A lone phenylalanine sits among the leucines, glycines and charged side chains of a mostly helical site on our target, the lineage-specific thermal regulator protein from Candidatus Bathyarchaeota. Every structure and outcome here is a computed prediction, untested at the bench.

Target sequence: MRQKLREVQIKFMRGLLDLVVLQFLKVEPMHGYQIITNIRRNFGVYFGPGTIYPLLGALEEKGYIRSRWDLENDRPRKVYSLTPEGQGLLNGTEESLNHICRRLNTIGLNRLYADNHNGVLKSRNQYLKDLKKH

The starting design, a 63-residue minibinder: SMTKEELIEEIKELLREIRRLKREQFESRSPEERKTPSYKFLMGTMNKIEAGLEEMLEEVESE

Backbone model:
């Protein structure tokens, strides 16, 4: 059943990906690979380029993020940043989503993480909690 | 150490909570607010979570 709990966490995270990406970009502009790495680092789940780059394209098409080429390295890479429209979307949803995450976290969705940290508030949902405190 | 029955109940609790929160978000807003991109984004996010949990519940119950 530990494998199935992991799959529940992945399904939950997949529903949150648009929000999570916007919240990462609220902190600073990022390359696509930084977004993938930050998701894995903060939530312990991997979503690869085949998932993340189409999501970035859709957010850009809707006007919530924009990209530009970063040419300072040998291999040019797109840098994504939050637009004013994306910031407005995030501001209008952040309180409700943090409330949802707190409710779901208290039900035990983040149980595996809590066992490893002995009450430290660095849960895989800590990213959303930290943004709310600001 | 979680049993199949405990996992099923955990998923069902999550579904009840997401459905309650969807209802609260709908009822707390005017018809004009429900047309906003922020509301549509919020409800779309919750709908995706709900659908994923429903799929997972079906998978676990069929095992």
């Amino acid at each position: 059943m530990r494998q199935k709990l992991r799959e529940v966490q992945i399904k939950f995270m997949r529903g949150l990906l648009d929000l999570v990406v916007l919240q990462f970009l609220k902190v600073e502009p990022m390359h696509g690979y930084q977004i993938i790495t930050n998701i894995r680092r903060n939530f312990g789940v991997y979503f690869g380029p085949g998932t993340i780059y189409p999501l970035l394209g859709a957010l850009e098409e809707k006007g919530y993020i924009r990209s530009r080429w970063d040419l300072e390295n040998d291999r040019p890479r797109k840098v994504y940043s939050l637009t004013p429209e994306g910031q407005g979307l995030l501001n209008g949803t952040e309180e409700s989503l943090n409330h949802i995450c707190r409710r779901l976290n208290t039900i035990g969705l983040n149980r595996l993480y809590a066992d490893n940290h002995n009450g430290v508030l660095k849960s895989r949902n800590q990213y959303l909690k930290d943004l709310k405190k600001h | 150490s979680m049993t199949k029955e405990e996992l099923i109940e955990e998923i069902k609790e999550l579904l009840r909570e997401i459905r309650r929160l969807k209802r609260e978000q709908f009822e707390s807003r005017s018809p004009e607010e429900r047309k906003t991109p922020s509301y549509k984004f919020l409800m779309g996010t919750m709908n995706k979570i709900e659908a994923g949990l429903e799929e997972m519940l079906e998978e676990v119950e069929s095992e």

Each variant is made from the current lead, initially this design, and its substitutions carry forward only if it takes over.

## Variant 1: E17N

What happens when E17N removes a charge from the binder's first helix?

Result: The modelled interaction holds steady. Binder E17 forms a salt bridge with target R103, whereas asparagine only grazes target H99, I100 and R103. A new bridge from binder E59 to target K4 may compensate.

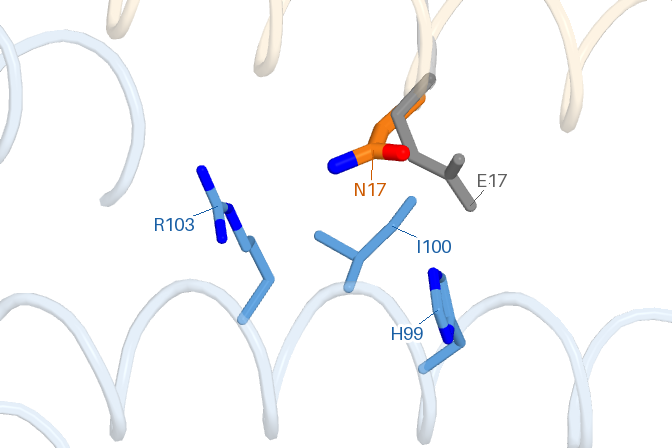
E17N, with the old binder overlaid on the new pose, shows the old side chain in gray, the new in orange, and target H99, I100 and R103 in blue. Only one of the repeated predictions is pictured each time, with dashes for its possible hydrogen bonds; a bond that most other predictions lack is treated as absent in the text.

## Variant 2: E17M

How does a nonpolar side chain, E17M, fare at the same position?

Result: It performs about as well as the current lead in silico. Methionine lies against target H99, I100 and R103, and binder L42 reaches target L19, so packing may offset the lost salt bridge.

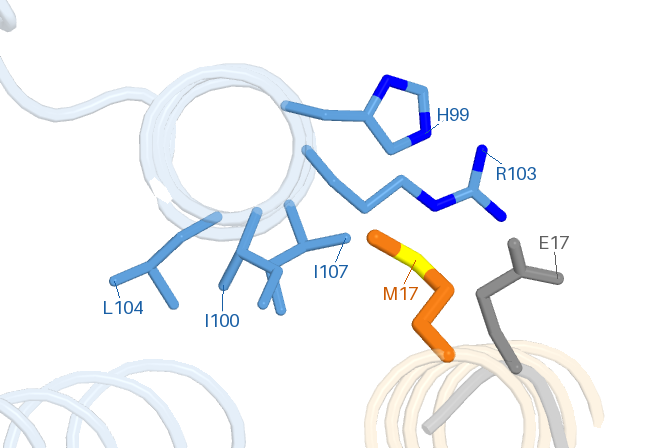
E17M beside target H99, I100, R103, L104 and I107.

## Variant 3: I49H

What does I49H do in the binder's third helix?

Result: The modelled interaction gets weaker. Isoleucine rests against target F12, G15 and L16, a nonpolar patch that probably suits polar histidine poorly. The variant cannot be placed reliably, so its contacts are unknown.

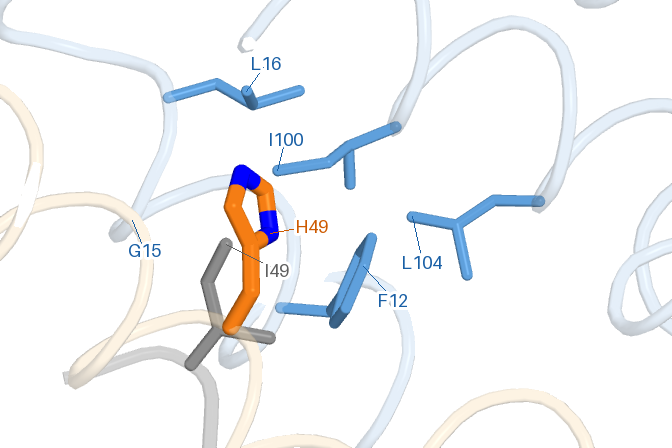
I49H with target F12, G15, L16, I100 and L104.

## Variant 4: F41Y and M56Q

What if F41Y and M56Q add polar groups to the third helix?

Result: Little changes in silico. Tyrosine keeps the ring's contacts with target D18 and L89, hydrogen-bonds to D18, and reaches target L19 and Y64. Glutamine stays against target V8 while exchanging target E7 for K11.

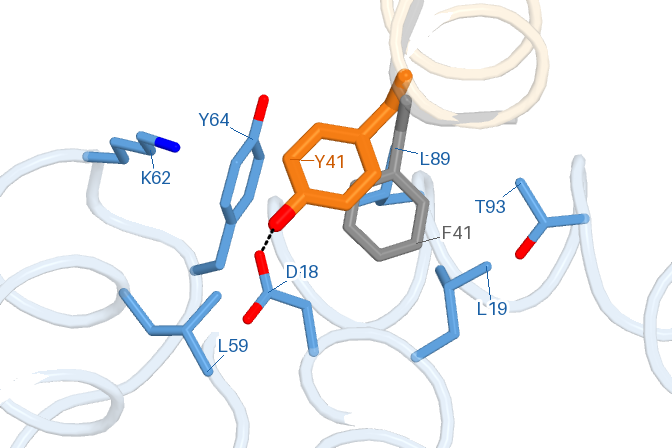
F41Y among target residues including D18, L19, Y64 and L89.

## Variant 5: L7M, I11M and E24D

How does the first helix respond to L7M, I11M and E24D?

Result: The modelled interaction is about the same. Binder position 7 keeps target L5 but loses target M1, and position 11 leaves target V8, suggesting these contacts contribute little. Neither acid at position 24 steadily touches the target.

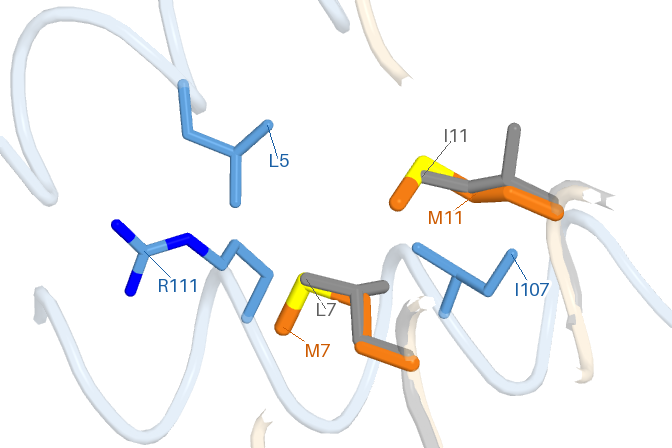
L7M and I11M with target L5, I107 and R111, the old binder overlaid on the new pose.

## Variant 6: L53F and M56Y

What comes of placing aromatic rings on the third helix with L53F and M56Y?

Result: The modelled interaction gets much stronger, and this variant becomes the current lead. Binder L53 has no lasting contact, but phenylalanine reaches target V8, K11 and F12. Tyrosine retains methionine's contacts with target E7 and V8, adds K11, and hydrogen-bonds to the backbone of target K4.

The pose also shifts, bringing binder M2, I18 and L21 against target M1, L104 and R103, respectively. The broad rings plausibly fill space left open before, though neither can be credited alone.

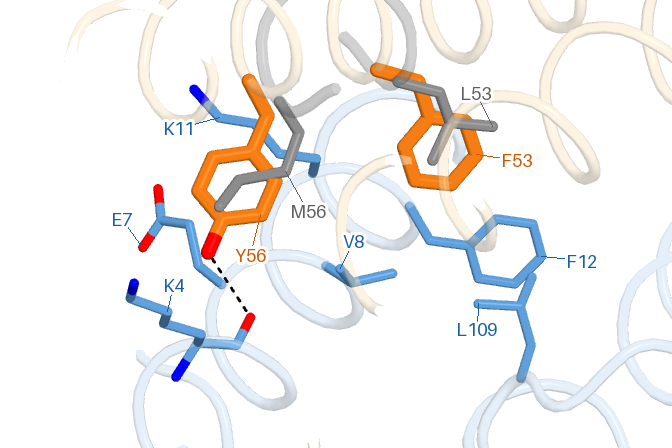
L53F and M56Y with target K4, E7, V8, K11, F12 and L109.

## Variant 7: F41I, I49A and F53L

What if F41I, I49A and F53L make the third helix's side chains smaller?

Result: The variant underperforms heavily in silico. In the current lead, binder F41 touches target D18, L19, L22, L89 and T93, while binder I49 and F53 both meet target F12. Lost nonpolar bulk is a likely cause, but the variant has no dependable pose to inspect.

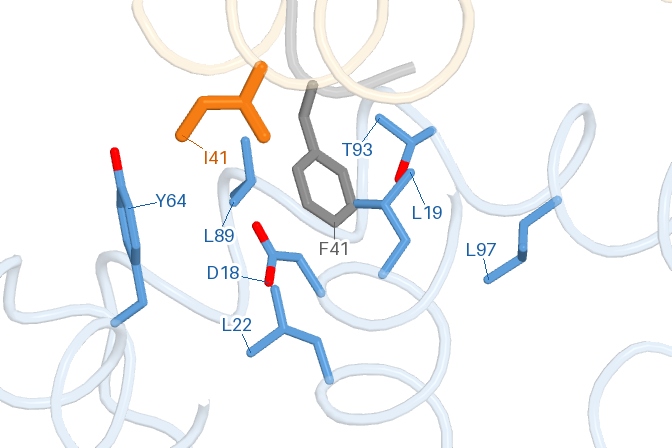
F41I among target residues including D18, L19, L22, L89 and T93.

## Variant 8: E17Q

What is the effect of E17Q, which keeps glutamate's shape without its charge?

Result: The modelled interaction stays level. Glutamine keeps target I107 but loses target L104 and the R103 salt bridge. Binder R20 also no longer sits near that arginine, and the reduced repulsion may balance the loss.

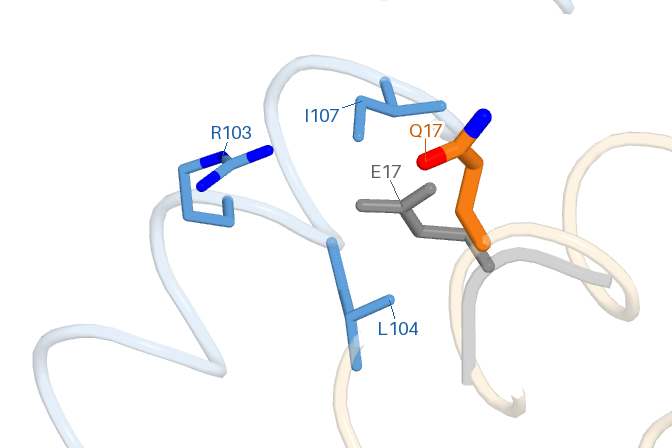
E17Q beside target R103, L104 and I107.

## Variant 9: E10A, E13M and S38F

How do E10A and E13M in the first helix combine with S38F in the third?

Result: The modelled interaction gets much weaker. Binder positions 10 and 13 lose faint contacts with target G108 and I107. Where serine meets only target G92, phenylalanine spreads across G88, L89, G92 and T93, and binder T45 leaves target L97. The ring may wedge the helices apart, though its effect is not isolated.

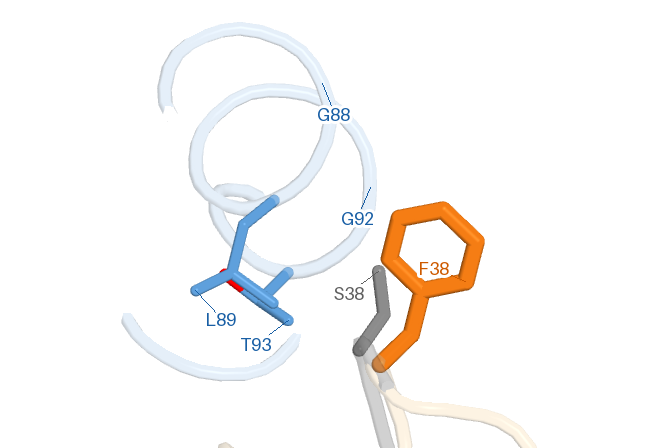
S38F with target G88, L89, G92 and T93.

## Variant 10: F41L

What happens when F41L alone trades a ring for a branched chain?

Result: It underperforms in silico. Leucine holds target L19 and L89 but misses D18, L22 and T93. Gains elsewhere, including a hydrogen bond from binder S38 to the backbone of target L89, apparently cannot replace the ring's reach.

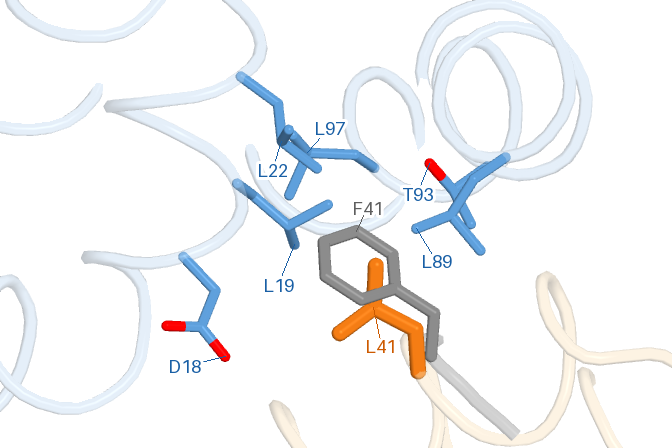
F41L with target D18, L19, L22, L89, T93 and L97.

## Variant 11: E24S

What does a short, neutral side chain, E24S, do in the first helix?

Result: The modelled interaction gets weaker. In the current lead, binder E24 forms a salt bridge with target R103, and serine makes no stable contact. That bridge is absent from the starting design, which may explain why E24D is tolerated there.

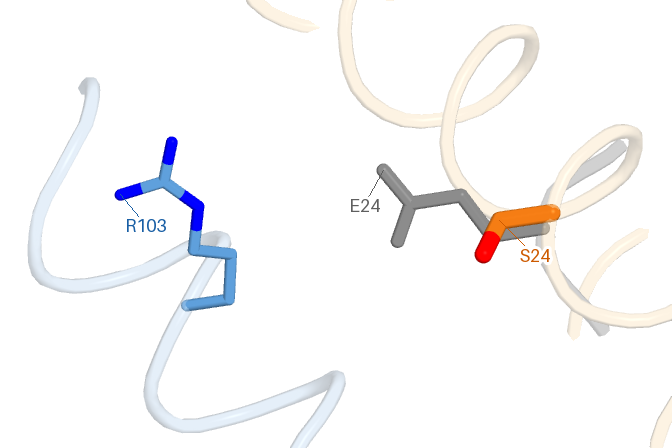
E24S with target R103.

## Variant 12: T3L and I49W

What follows from T3L in the opening loop and a bulky I49W in the third helix?

Result: The variant roughly matches the current lead in silico. Binder position 3 loses a glancing contact with target M1. Tryptophan keeps target F12 and L16, loses G15, hydrogen-bonds to the F12 backbone and extends to I100, C101 and L104. This patch seems to accept a large, mostly nonpolar side chain.

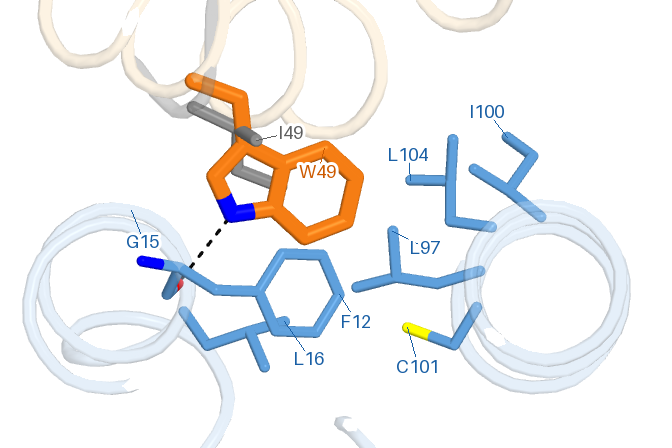
I49W among target residues including F12, L16, I100, C101 and L104.

## Variant 13: R29L

How does R29L, in a binder loop, affect the design?

Result: It underperforms by a wide margin in silico. Arginine hydrogen-bonds to target S96, while leucine finds no steady partner. Binder E17, I18 and L21 all lose target L104 as well, suggesting that the arginine helps position the first helix.

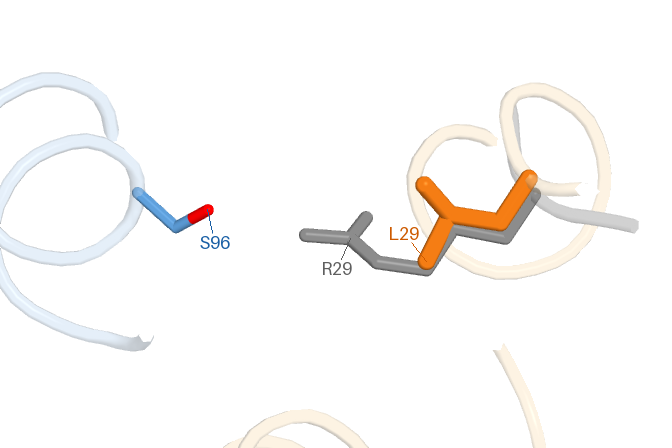
R29L with target S96.

## Variant 14: I11T

What about a smaller, more polar side chain in the first helix, I11T?

Result: The variant outperforms in silico and becomes the current lead. Isoleucine only brushes target V8, and threonine has no persistent contact, so the contacts do not explain the gain.

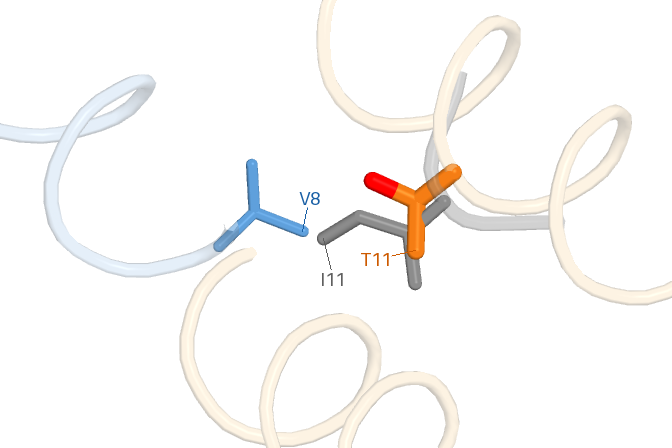
I11T with target V8.

## Variant 15: E13S and E63L

What if E13S and E63L remove acids from the first helix and the binder's tail?

Result: The modelled interaction gets far weaker. Binder position 13 skims target I107 either way. Binder E63 forms a salt bridge with target K4, which leucine can touch but cannot pair with by charge. That loss may contribute, although neither substitution is tested alone.

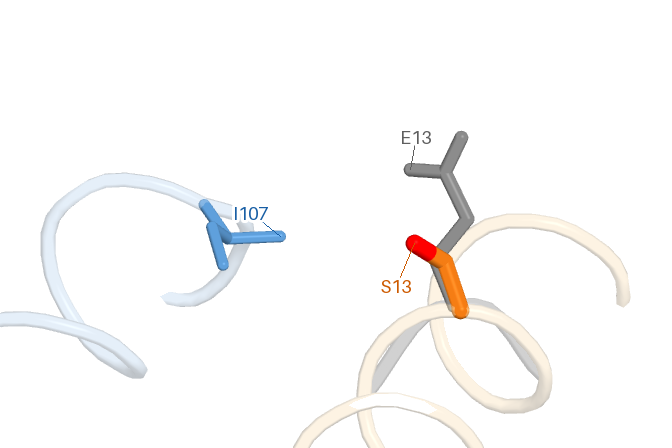
E13S with target I107.

## Variant 16: F41L and K48T

How does F41L behave alongside K48T, farther along the third helix?

Result: The pair underperforms severely in silico. Leucine again misses target D18, L22 and T93. Threonine stays against target G15 but gives up lysine's salt bridge with target D18, and binder E59 loses its bridge to target K11. These losses may compound that of the ring.

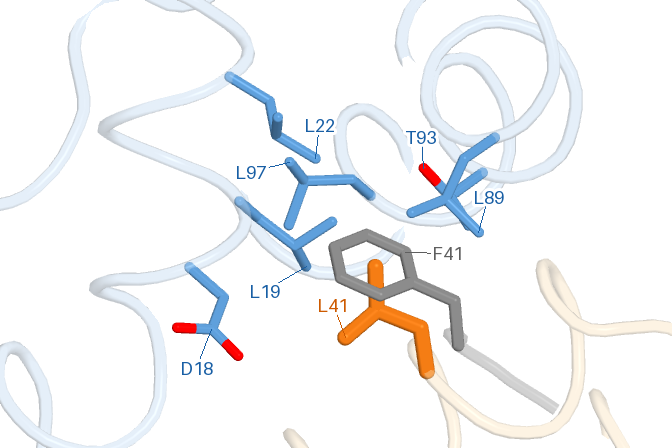
F41L beside target D18, L19, L22, L89, T93 and L97.

## Variant 17: L7K, M46L and S62K

What do L7K in the first helix and M46L and S62K in the third do together?

Result: The modelled interaction gets stronger, making this the current lead. Binder position 7 leaves target K4, position 46 stays against target I100, and position 62 still has no steady contact. Binder E10 gains a salt bridge with target R6, while binder I18 loses target L104. The new bridge may help, but no single substitution can claim the gain.

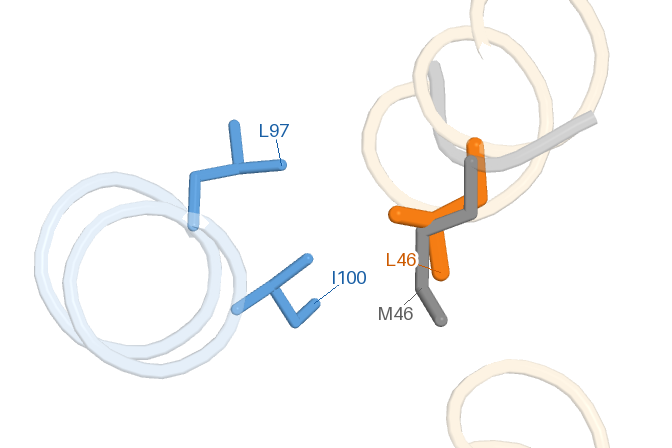
M46L with target L97 and I100.

## What this target wants

The best design overall carries L7K, I11T, M46L, L53F, M56Y and S62K. It far outperforms the start in silico, and its interface is predicted with confidence.

Final sequence: SMTKEEKIEETKELLREIRRLKREQFESRSPEERKTPSYKFLMGTLNKIEAGFEEYLEEVEKE

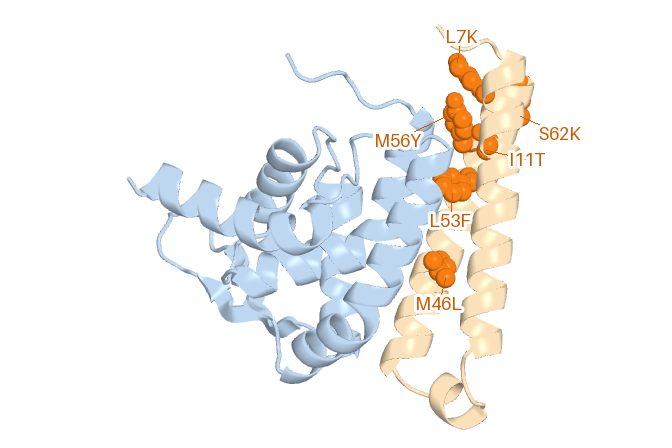
The whole final complex, with the target pale blue, the binder pale orange, and side chains that differ from the start as orange spheres.

The predictions favor a third helix with a broad nonpolar face. Binder F53 and Y56 together cover target E7, V8, K11 and F12. Binder position 49 suits isoleucine or tryptophan against target F12 and L16, and position 41 suits an aromatic ring near target D18, L19 and L89. On the first helix, binder L14 and L21 lie against target L104.

Around this core, the predictions favor keeping binder E24 for target R103 and binder R29 in the loop, although the latter's hydrogen bond is not seen in the final complex. Less certainly, they favor binder K48 opposite target D18, a small residue at 38 and an acid at 63. Binder position 17 is forgiving, despite its salt bridge.

The models argue against histidine at binder position 49, shrinking the aromatic side chains, and replacing charged residues at the rim without checking what they pair with.